The target was a response regulator transcription factor from unclassified Cyanobacteriota.

Target sequence: MVIEDKSASVATIRVLIVEDSSVVRLGIRKILENFGGVSVVAECETGEEGLKLYEAHEPDVVLMDISLPGISGLECTKAILEQWPDAKIVVLTSSQEEDLVYEAVQCGANSFCTKNVDAETLYHVLKSSVEGGAWFDPSVATNVLSKLKSSGGQAKPSEEMEYYLNKLTDRETVALKLLTEGRNNNEIAQEMFISVHTAKVYVTNIISKLEVESRTQAALKALKLGMVRQ

Starting minibinder: MSDERIEELLDRFIKVLAKRLNVSEIFKFMEKFDEIVEEVNSETDDDEEQFELFAERFKEELKEFFGDDDENLKIIIEVFEEAIR

The predicted pose of the binder on its target:
């Protein structure tokens, strides 16, 4: 008799790594395998290979370096999300790739880490993202907000904030705050004393009402407009 | 040095380092590790000589990476010495 699954009923998370440095890929794999509950099912060094491996392996999450040479991780992110809109993509980036991060947010990537993150935090962000969490390294969030400010708006932030806040219910506003704090749907459900299904509905309604395409964009828009306080 | 031996050493090191270093520091460690493996492999084709050169050079590199009196250095050197026995 084999008693391998007597712990929590959590399945092993299947990860695809897309990163052009073999040393970095190996380091990431070793870090994730050390914490357990994660299996790197495929690795590649190009976006083109990443798209093929995503289809072949159907991973739970992609750890994506958006600074890949050539077509880049941005193009791979776009292609995956166009074909698999529910794909979970965690960006791992250097602080010098600010314009690429903004573009990845626009494409629908879930979470954004810099390479200065400690190994345990990377592991937790990856696990949370599998269940729909959206996490931003503070340095990344600041950079993206800076780019949004320079784009020039047709309306002042306070006017736009009021427009969107008036569209949300009180419960949706609470869910939005939790979403901006990086909570996944299970955590939102737990904190609001609702089912996970109801939490998913709130997040879907928030995405629609904020006129964005993803929970990551919803979180970023809410932070940009000051709709929530941290 | 064989790929299997390299993988085993890295597994042992990362088990310790993941609790003590951030991702960037681990990547720098990995770069030094790989650099020395490449140097040793380019200098000789004999597996035993490659390993002996690697062991000597990497131990010195660990001292530089952590500093002579760092507690992490002592732990990592002990892990390394257990792995090469």
């Amino acid at each position: 008799m084999v008693i391998e699954d007597k712990s929590a009923s959590v399945a092993t998370i299947r990860v695809l790594i897309v990163e052009d440095s073999s040393v970095v890929r190996l380091g990431i794999r070793k870090i994730l395998e050390n914490f357990g509950g994660v299996s790197v099912v495929a690795e590649c060094e190009t976006g083109e290979e990443g798209l093929k491996l995503y289809e072949a392996h159907e991973p739970d999450v992609v750890l994506m370096d958006i600074s890949l040479p050539g077509i880049s991780g941005l193009e791979c992110t776009k292609a995956i999300l166009e074909q698999w809109p529910d794909a979970k993509i965690v960006v791992l980036t250097s602080s010098q790739e600010e314009d690429l991060v903004y573009e990845a947010v626009q494409c629908g990537a879930n979470s954004f880490c810099t390479k200065n993150v400690d190994a345990e935090t990377l592991y937790h962000v990856l696990k949370s993202s599998v269940e729909g969490g959206a996490w931003f390294d503070p340095s990344v969030a600041t950079n993206v907000l800076s780019k949004l400010k320079s784009s020039g708006g047709q309306a002042k932030p306070s006017e736009e904030m009021e427009y969107y806040l008036n569209k949300l219910t009180d419960r949706e506003t609470v869910a939005l705050k939790l979403l901006t704090e990086g909570r996944n749907n299970n955590e939102i459900a737990q904190e609001m004393f609702i089912s996970v299904h109801t939490a998913k509905v709130y997040v879907t309604n928030i995405i629609s009402k904020l006129e964005v395409e993803s929970r990551t964009q919803a979180a970023l828009k809410a932070l940009k407009l000051g709709m929530v306080r941290q | 040095m064989s790929d299997e031996r390299i993988e085993e050493l890295l597994d042992r090191f990362i088990k310790v380092l993941a609790k003590r270093l951030n991702v960037s520091e681990i990547f720098k460690f990995m770069e030094k590790f790989d650099e020395i493996v490449e140097e040793v492999n380019s200098e000789t084709d004999d597996d035993e000589e490659q390993f002996e050169l690697f062991a000597e050079r990497f131990k010195e590199e660990l001292k530089e990476f952590f500093g002579d009196d760092d507690e992490n250095l002592k732990i990592i050197i002990e892990v390394f010495e257990e792995a090469i026995r």

All structures and binding outcomes here were predicted by a model, and none was measured in an experiment.

The first step made three swaps in the binder: Ile14Lys, Ile26Phe and Met30Trp. Ile14, on helix 1, lay against target Lys30 and Ile31. On helix 2, Ile26 also met target Ile31, while Met30 covered target Val23, Leu26 and Gly27. Predicted affinity decreased, and the binder could not be placed reliably. A charge and two bulky rings probably fitted this greasy patch poorly, though no single swap could be blamed.

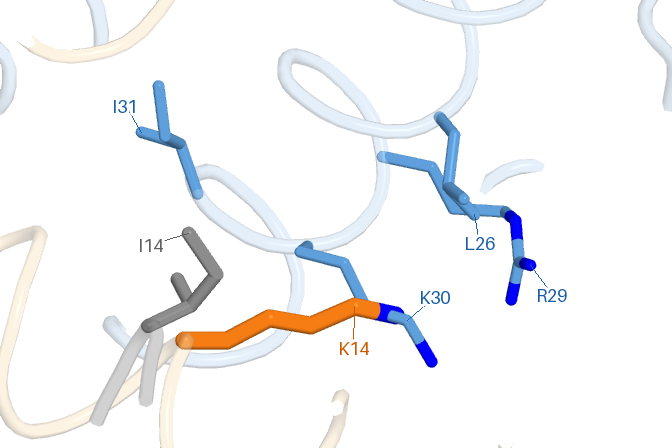
Ile14Lys overlaid on the starting pose near target Lys30 and Ile31, with the old side chain gray, the new one orange and target residues blue. In every panel, a dashed line is a polar contact in that particular model; some don't hold up in repeat predictions, and the text doesn't count them.

Step two tried Ser24Ile and Glu31Arg on the starting design. Ser24 had a backbone hydrogen bond to target Lys115, and Glu31 grazed target Val23. The variant ranked lower, with no trustworthy binding position. Branched isoleucine may have strained that backbone pairing, or the charge reversal may have been unfavorable.

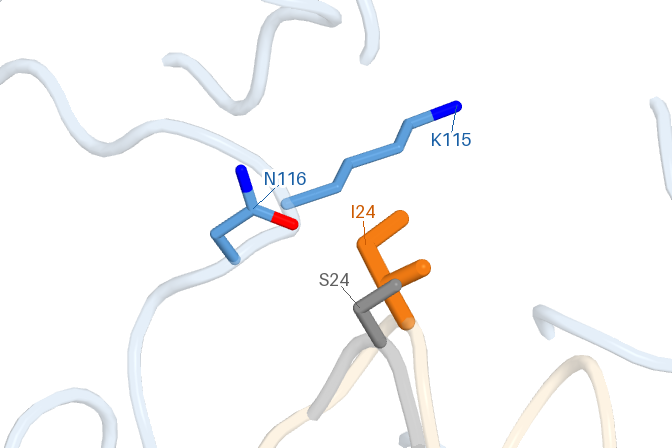
Ser24Ile beside target Lys115 and Asn116.

Step three combined Glu7Asn, Phe27Tyr and Met30Leu. Glu7 formed salt bridges with target Arg29 and Lys30, and Phe27 sat among target Val24, Gly27, Ile28 and Lys115, next to Met30's patch. The predicted effect was about neutral, so the start remained the current lead. Asn7 touched target Leu26 and hydrogen-bonded to Lys30, and Leu30 met target Val24 and Gly27. Tyr27 hydrogen-bonded to target Glu19 and Asp65 but left Gly27 and Ile28. The gains perhaps just offset the losses.

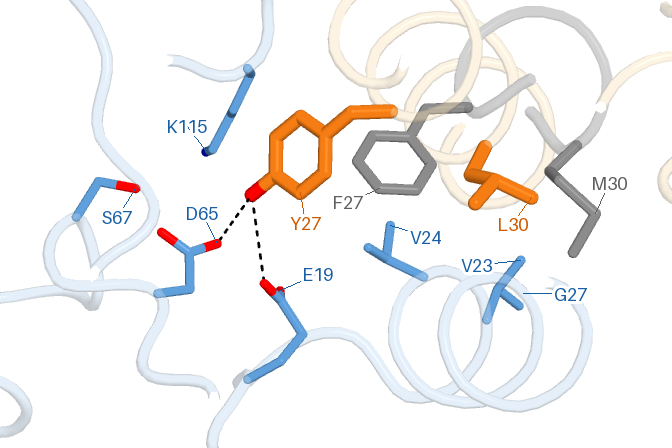
Phe27Tyr and Met30Leu with target Glu19, Val24, Gly27, Asp65 and Lys115.

Ile14Ser, Ala18Gln and Ser24Leu made up step four. Ile14 rested on target Lys30 and Ile31, Ala18 lightly brushed target Asn34, Phe35 and Ala119, and Ser24 paired with target Lys115. This design came out behind in the prediction and lacked a dependable pose. Losing hydrophobic contact at position 14 was one plausible cause.

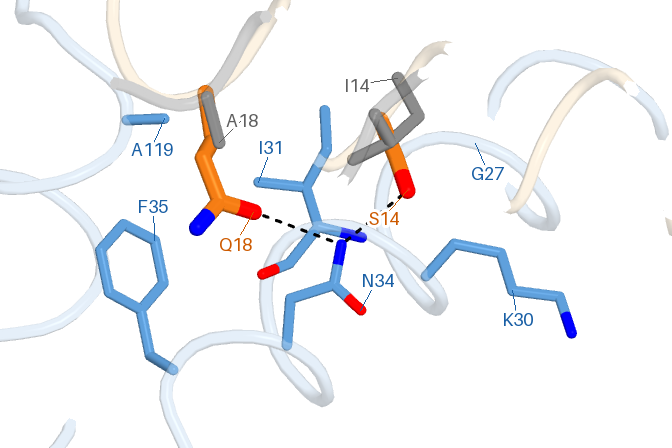
Ala18Gln and Ile14Ser near target Lys30, Ile31, Asn34, Phe35 and Ala119.

Step five changed the same two helix 1 sites with Ile14Tyr and Ala18Val, and added Asn22Phe in the binder loop, where Asn22 touched target Asp118. It ranked lower. The placement was too uncertain to give contacts, but three larger side chains may have crowded the interface.

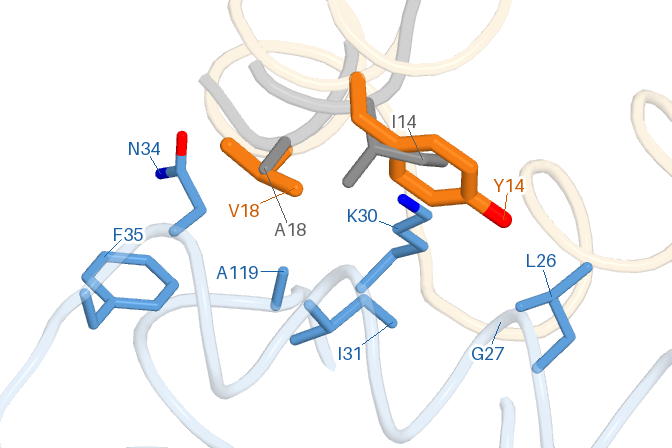
Ile14Tyr and Ala18Val near target Lys30, Ile31, Asn34 and Phe35.

In step six, Leu10Gln replaced a contact with target Leu26, and Glu31Asn a faint one with target Val23. The predicted effect was negative, and no convincing complex emerged. Polar glutamine was presumably a poorer partner for the target's leucine, although it was not tested alone.

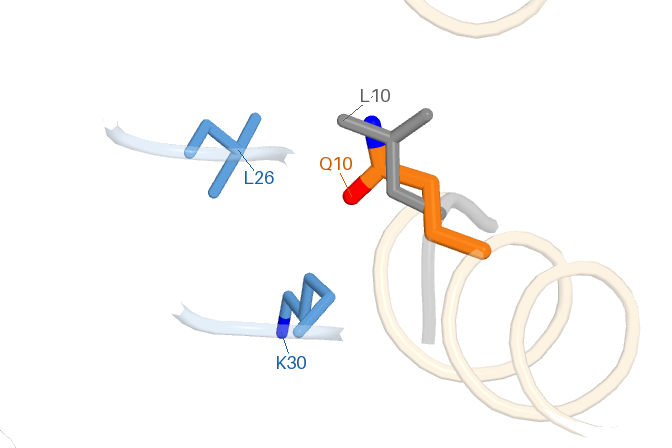
Leu10Gln with target Leu26 and Lys30.

Step seven paired Phe27Glu with Met30Leu, replacing two residues that flanked target Gly27. It ranked about level with the current lead and was not kept. Glu27 still touched target Val24 and formed a salt bridge with Lys115, but sat near the like-charged target Glu19. Leu30 met only target Val23, and the binder's own Val23 lost target Leu122. The salt bridge may have compensated for repulsion and thinner packing.

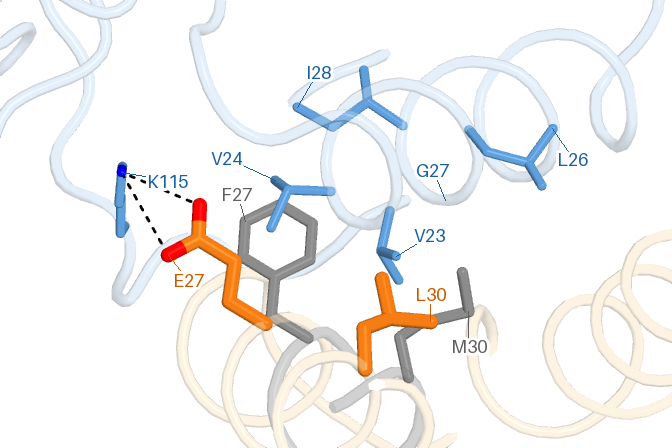
Phe27Glu and Met30Leu with target Val23, Val24, Gly27 and Lys115.

Step eight brought Leu10Tyr and Asp11Trp. Leu10 leaned on target Leu26, and Asp11 made a salt bridge with target Lys30. Predicted affinity decreased, with the binder's position left unresolved. Tryptophan could not keep that charge pair, and two adjacent rings may have been too bulky.

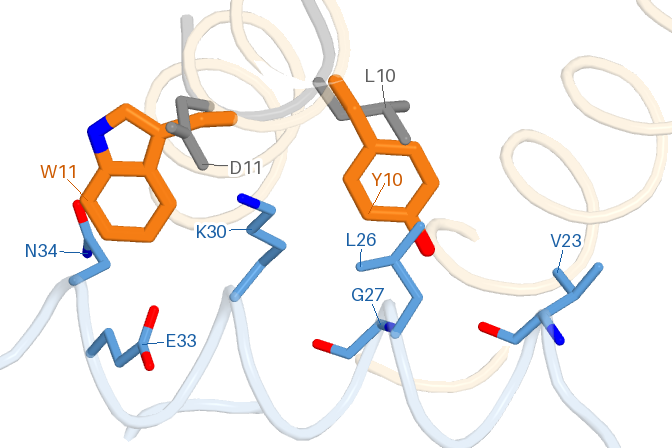
Leu10Tyr and Asp11Trp overlaid on the starting pose near target Leu26, Lys30 and Glu33.

Step nine was a single swap, Asn22Lys, at the loop residue touching target Asp118. It ranked far higher and became the current lead. Lys22 lay along target Asn116 and Val117. Binder Leu21 gained a backbone hydrogen bond with target Ala119, and binder Ser24 added a hydrogen bond to the backbone of target Lys115. The long side chain seemingly helped seat the two loops together. Attraction to target Asp118 was possible, but no salt bridge appeared.

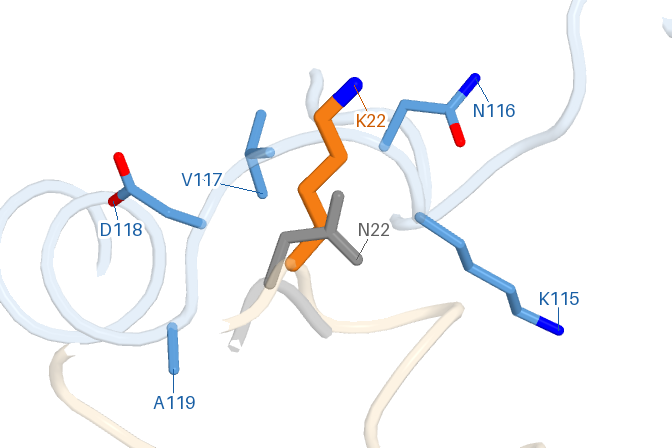
Lysine replacing Asn22 (Asn22Lys) against the target loop from Lys115 to Ala119.

Step ten added Ser24Gly and Leu73Ala to that design. Ser24 hydrogen-bonded to target Lys115 and Asn116, while Leu73, on helix 4, had no consistent target contact. Predicted affinity increased, and both swaps were kept. Gly24 retained the backbone bond to target Lys115, and Lys22 reached target Asp118. However, binder Leu21 lost its new bond and Ala18 left target Phe35. The contacts did not clearly explain the gain, though glycine may have eased the local backbone geometry.

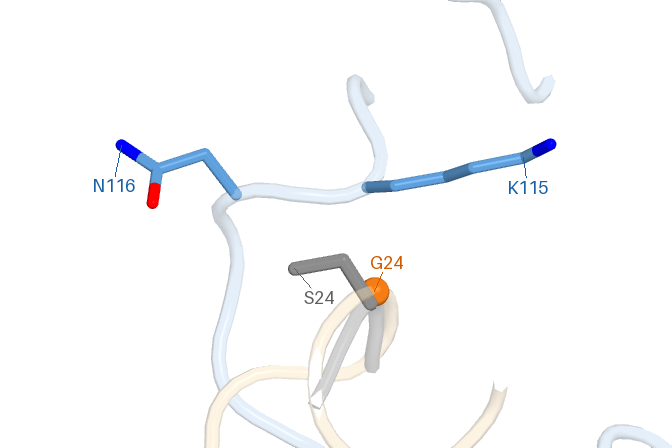
Ser24Gly beside target Lys115 and Asn116.

Step eleven tested Lys15Phe and Val23Leu. Binder Lys15 skimmed target Asn34, while binder Val23 nestled against target Ile31, Val117 and Leu122 and shared a backbone bond with Val117. The pair came out behind in the prediction. Phe15 settled on target Asn34. Leu23 added target Lys115, Asp118 and Ala119 but missed Ile31, and binder Phe27 lost target Gly27. Those losses, or a poorly buried phenylalanine, may have outweighed the additions.

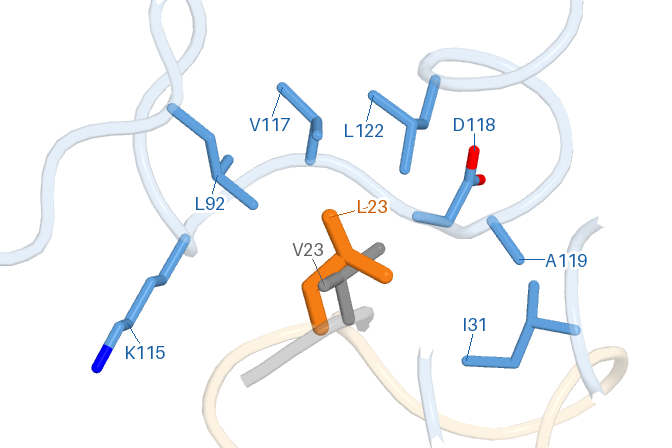
Val23Leu among target Ile31, Lys115, Val117 and Leu122.

Step twelve combined Val23Leu, in the same pocket, with Glu7Asp and Ile14Val. Glu7 had a salt bridge to target Lys30, and Ile14 contacted target Lys30 and Ile31. The predicted effect was positive, making this the current lead. Asp7 and Val14 preserved their predecessors' contacts. Leu23 made the same additions as before, but held target Ile31 and gained a backbone bond to Lys115. Binder Leu10 took over from Asp11 in packing against target Lys30, and binder Glu31 replaced Asp34 against target Val23. Shorter helix 1 side chains may have let the leucine settle in, although no swap was isolated.

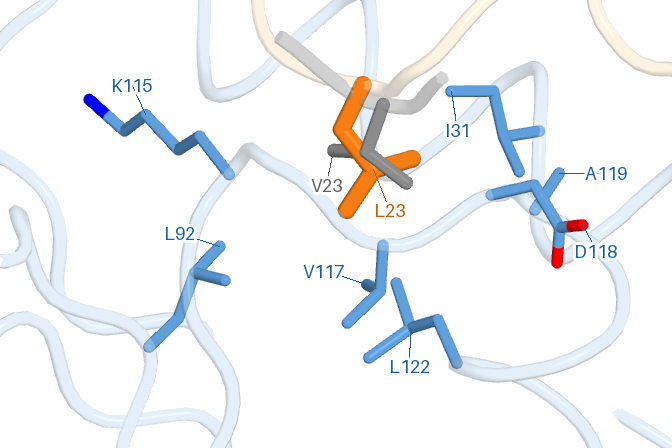
Val23Leu with target Ile31, Lys115, Val117, Ala119 and Leu122.

Step thirteen made only Asp11Glu, lengthening a salt-bridge partner of target Lys30. It ranked lower. Glu11 still touched the lysine but no longer formed the bridge, suggesting that the placement of the charge mattered as well as its sign.

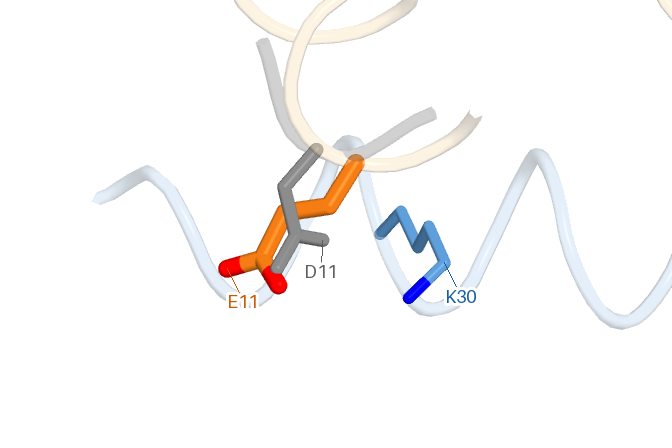
Asp11Glu beside target Lys30.

Step fourteen introduced Val14Arg and Ile26Leu. Both old residues contacted target Ile31, and Val14 also met target Lys30. Predicted affinity decreased sharply. Arg14 touched only target Lys30, and Leu26 scarcely reached target Ile31. Binder Asp7 and Asp11 lost their salt bridges, and Leu10 its contact with that lysine. A positive charge beside it probably disrupted this network while the neighboring hydrophobic packing weakened.

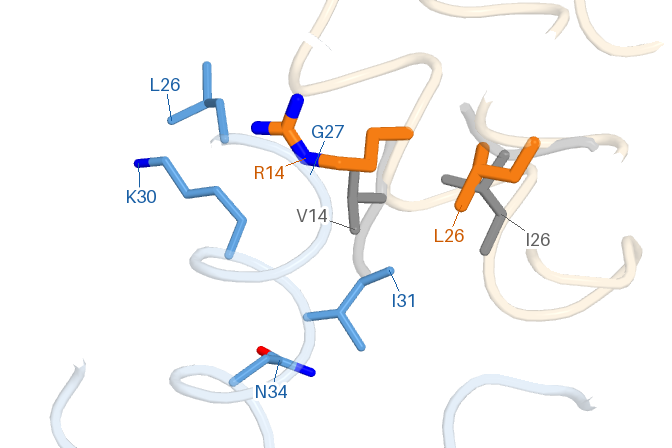
Val14Arg and Ile26Leu with target Gly27, Lys30 and Ile31.

Step fifteen tried Asp11Ser, Met30Leu and Ser42Glu. Asp11 paired with target Lys30, Met30 covered target Leu26 and Gly27, and Ser42 made no lasting contact. The variant came out behind in the prediction. Ser11 hydrogen-bonded to the lysine, Leu30 shifted to target Val23, Glu42 stayed unengaged, and binder Phe27 lost target Gly27. Since Met30Leu had appeared in two neutral variants, the missing salt bridge was the likelier cause.

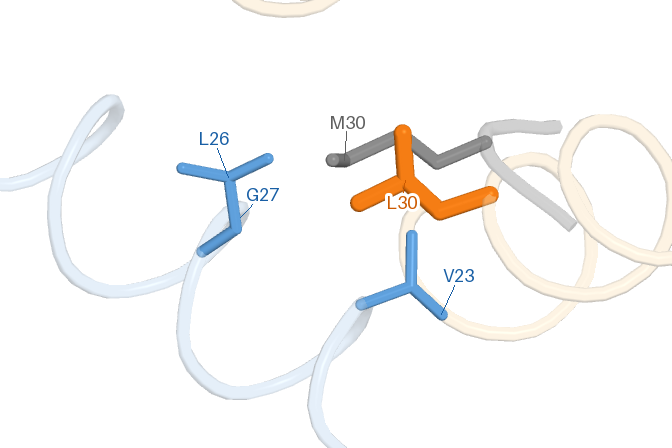
Met30Leu with target Val23, Leu26 and Gly27.

Step sixteen put Asp11Ser, again replacing that salt-bridge partner, together with Leu17Met, at a site without stable target contact. The predicted effect was negative. Ser11 again hydrogen-bonded to target Lys30, Met17 found no partner, and binder Leu10 and Glu31 lost their packing. This too suggested that a neutral hydrogen bond could not replace the charge pair.

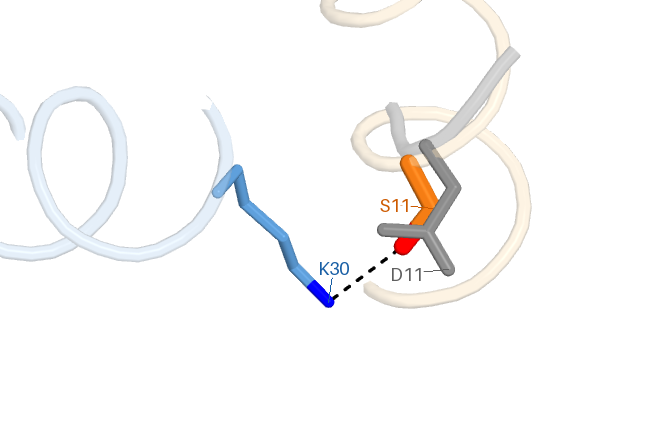
Asp11Ser beside target Lys30.

The best design overall came from step twelve and carried Glu7Asp, Ile14Val, Asn22Lys, Val23Leu, Ser24Gly and Leu73Ala. It ranked far higher than the start, with a confidently predicted interface.

Final sequence: MSDERIDELLDRFVKVLAKRLKLGEIFKFMEKFDEIVEEVNSETDDDEEQFELFAERFKEELKEFFGDDDENAKIIIEVFEEAIR

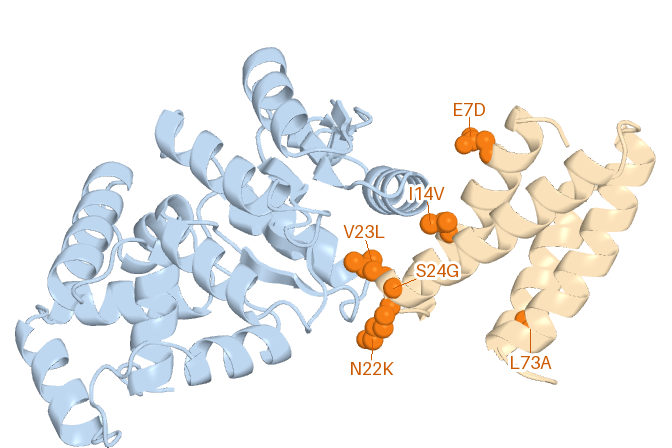
The final complex, with the target pale blue, the binder pale orange and the changed side chains as orange spheres.

Taken together, the predictions favored a binder that gripped both the target's Lys115 to Asp118 loop and its helix around Lys30. At the loop, they favored lysine at binder position 22, the only swap shown to help by itself. Leucine at 23 and glycine at 24 supplied backbone hydrogen bonds, though both arrived with other swaps and the leucine's outcome depended on its company.

Along the target helix, the predictions favored aspartates at binder positions 7 and 11 facing target Lys30, with aspartate preferred over glutamate or serine at 11. They also favored aliphatic residues at 10, 14 and 26, covering target Lys30 and Ile31. Binder Phe27 and Met30 covered the surface around target Gly27 and appeared more tolerant of change. The things to avoid, judged mostly from combined swaps, were charged, polar or aromatic residues at 14, polar or bulky ones at 10, large hydrophobic ones at 24, and anything that broke the salt bridge from position 11.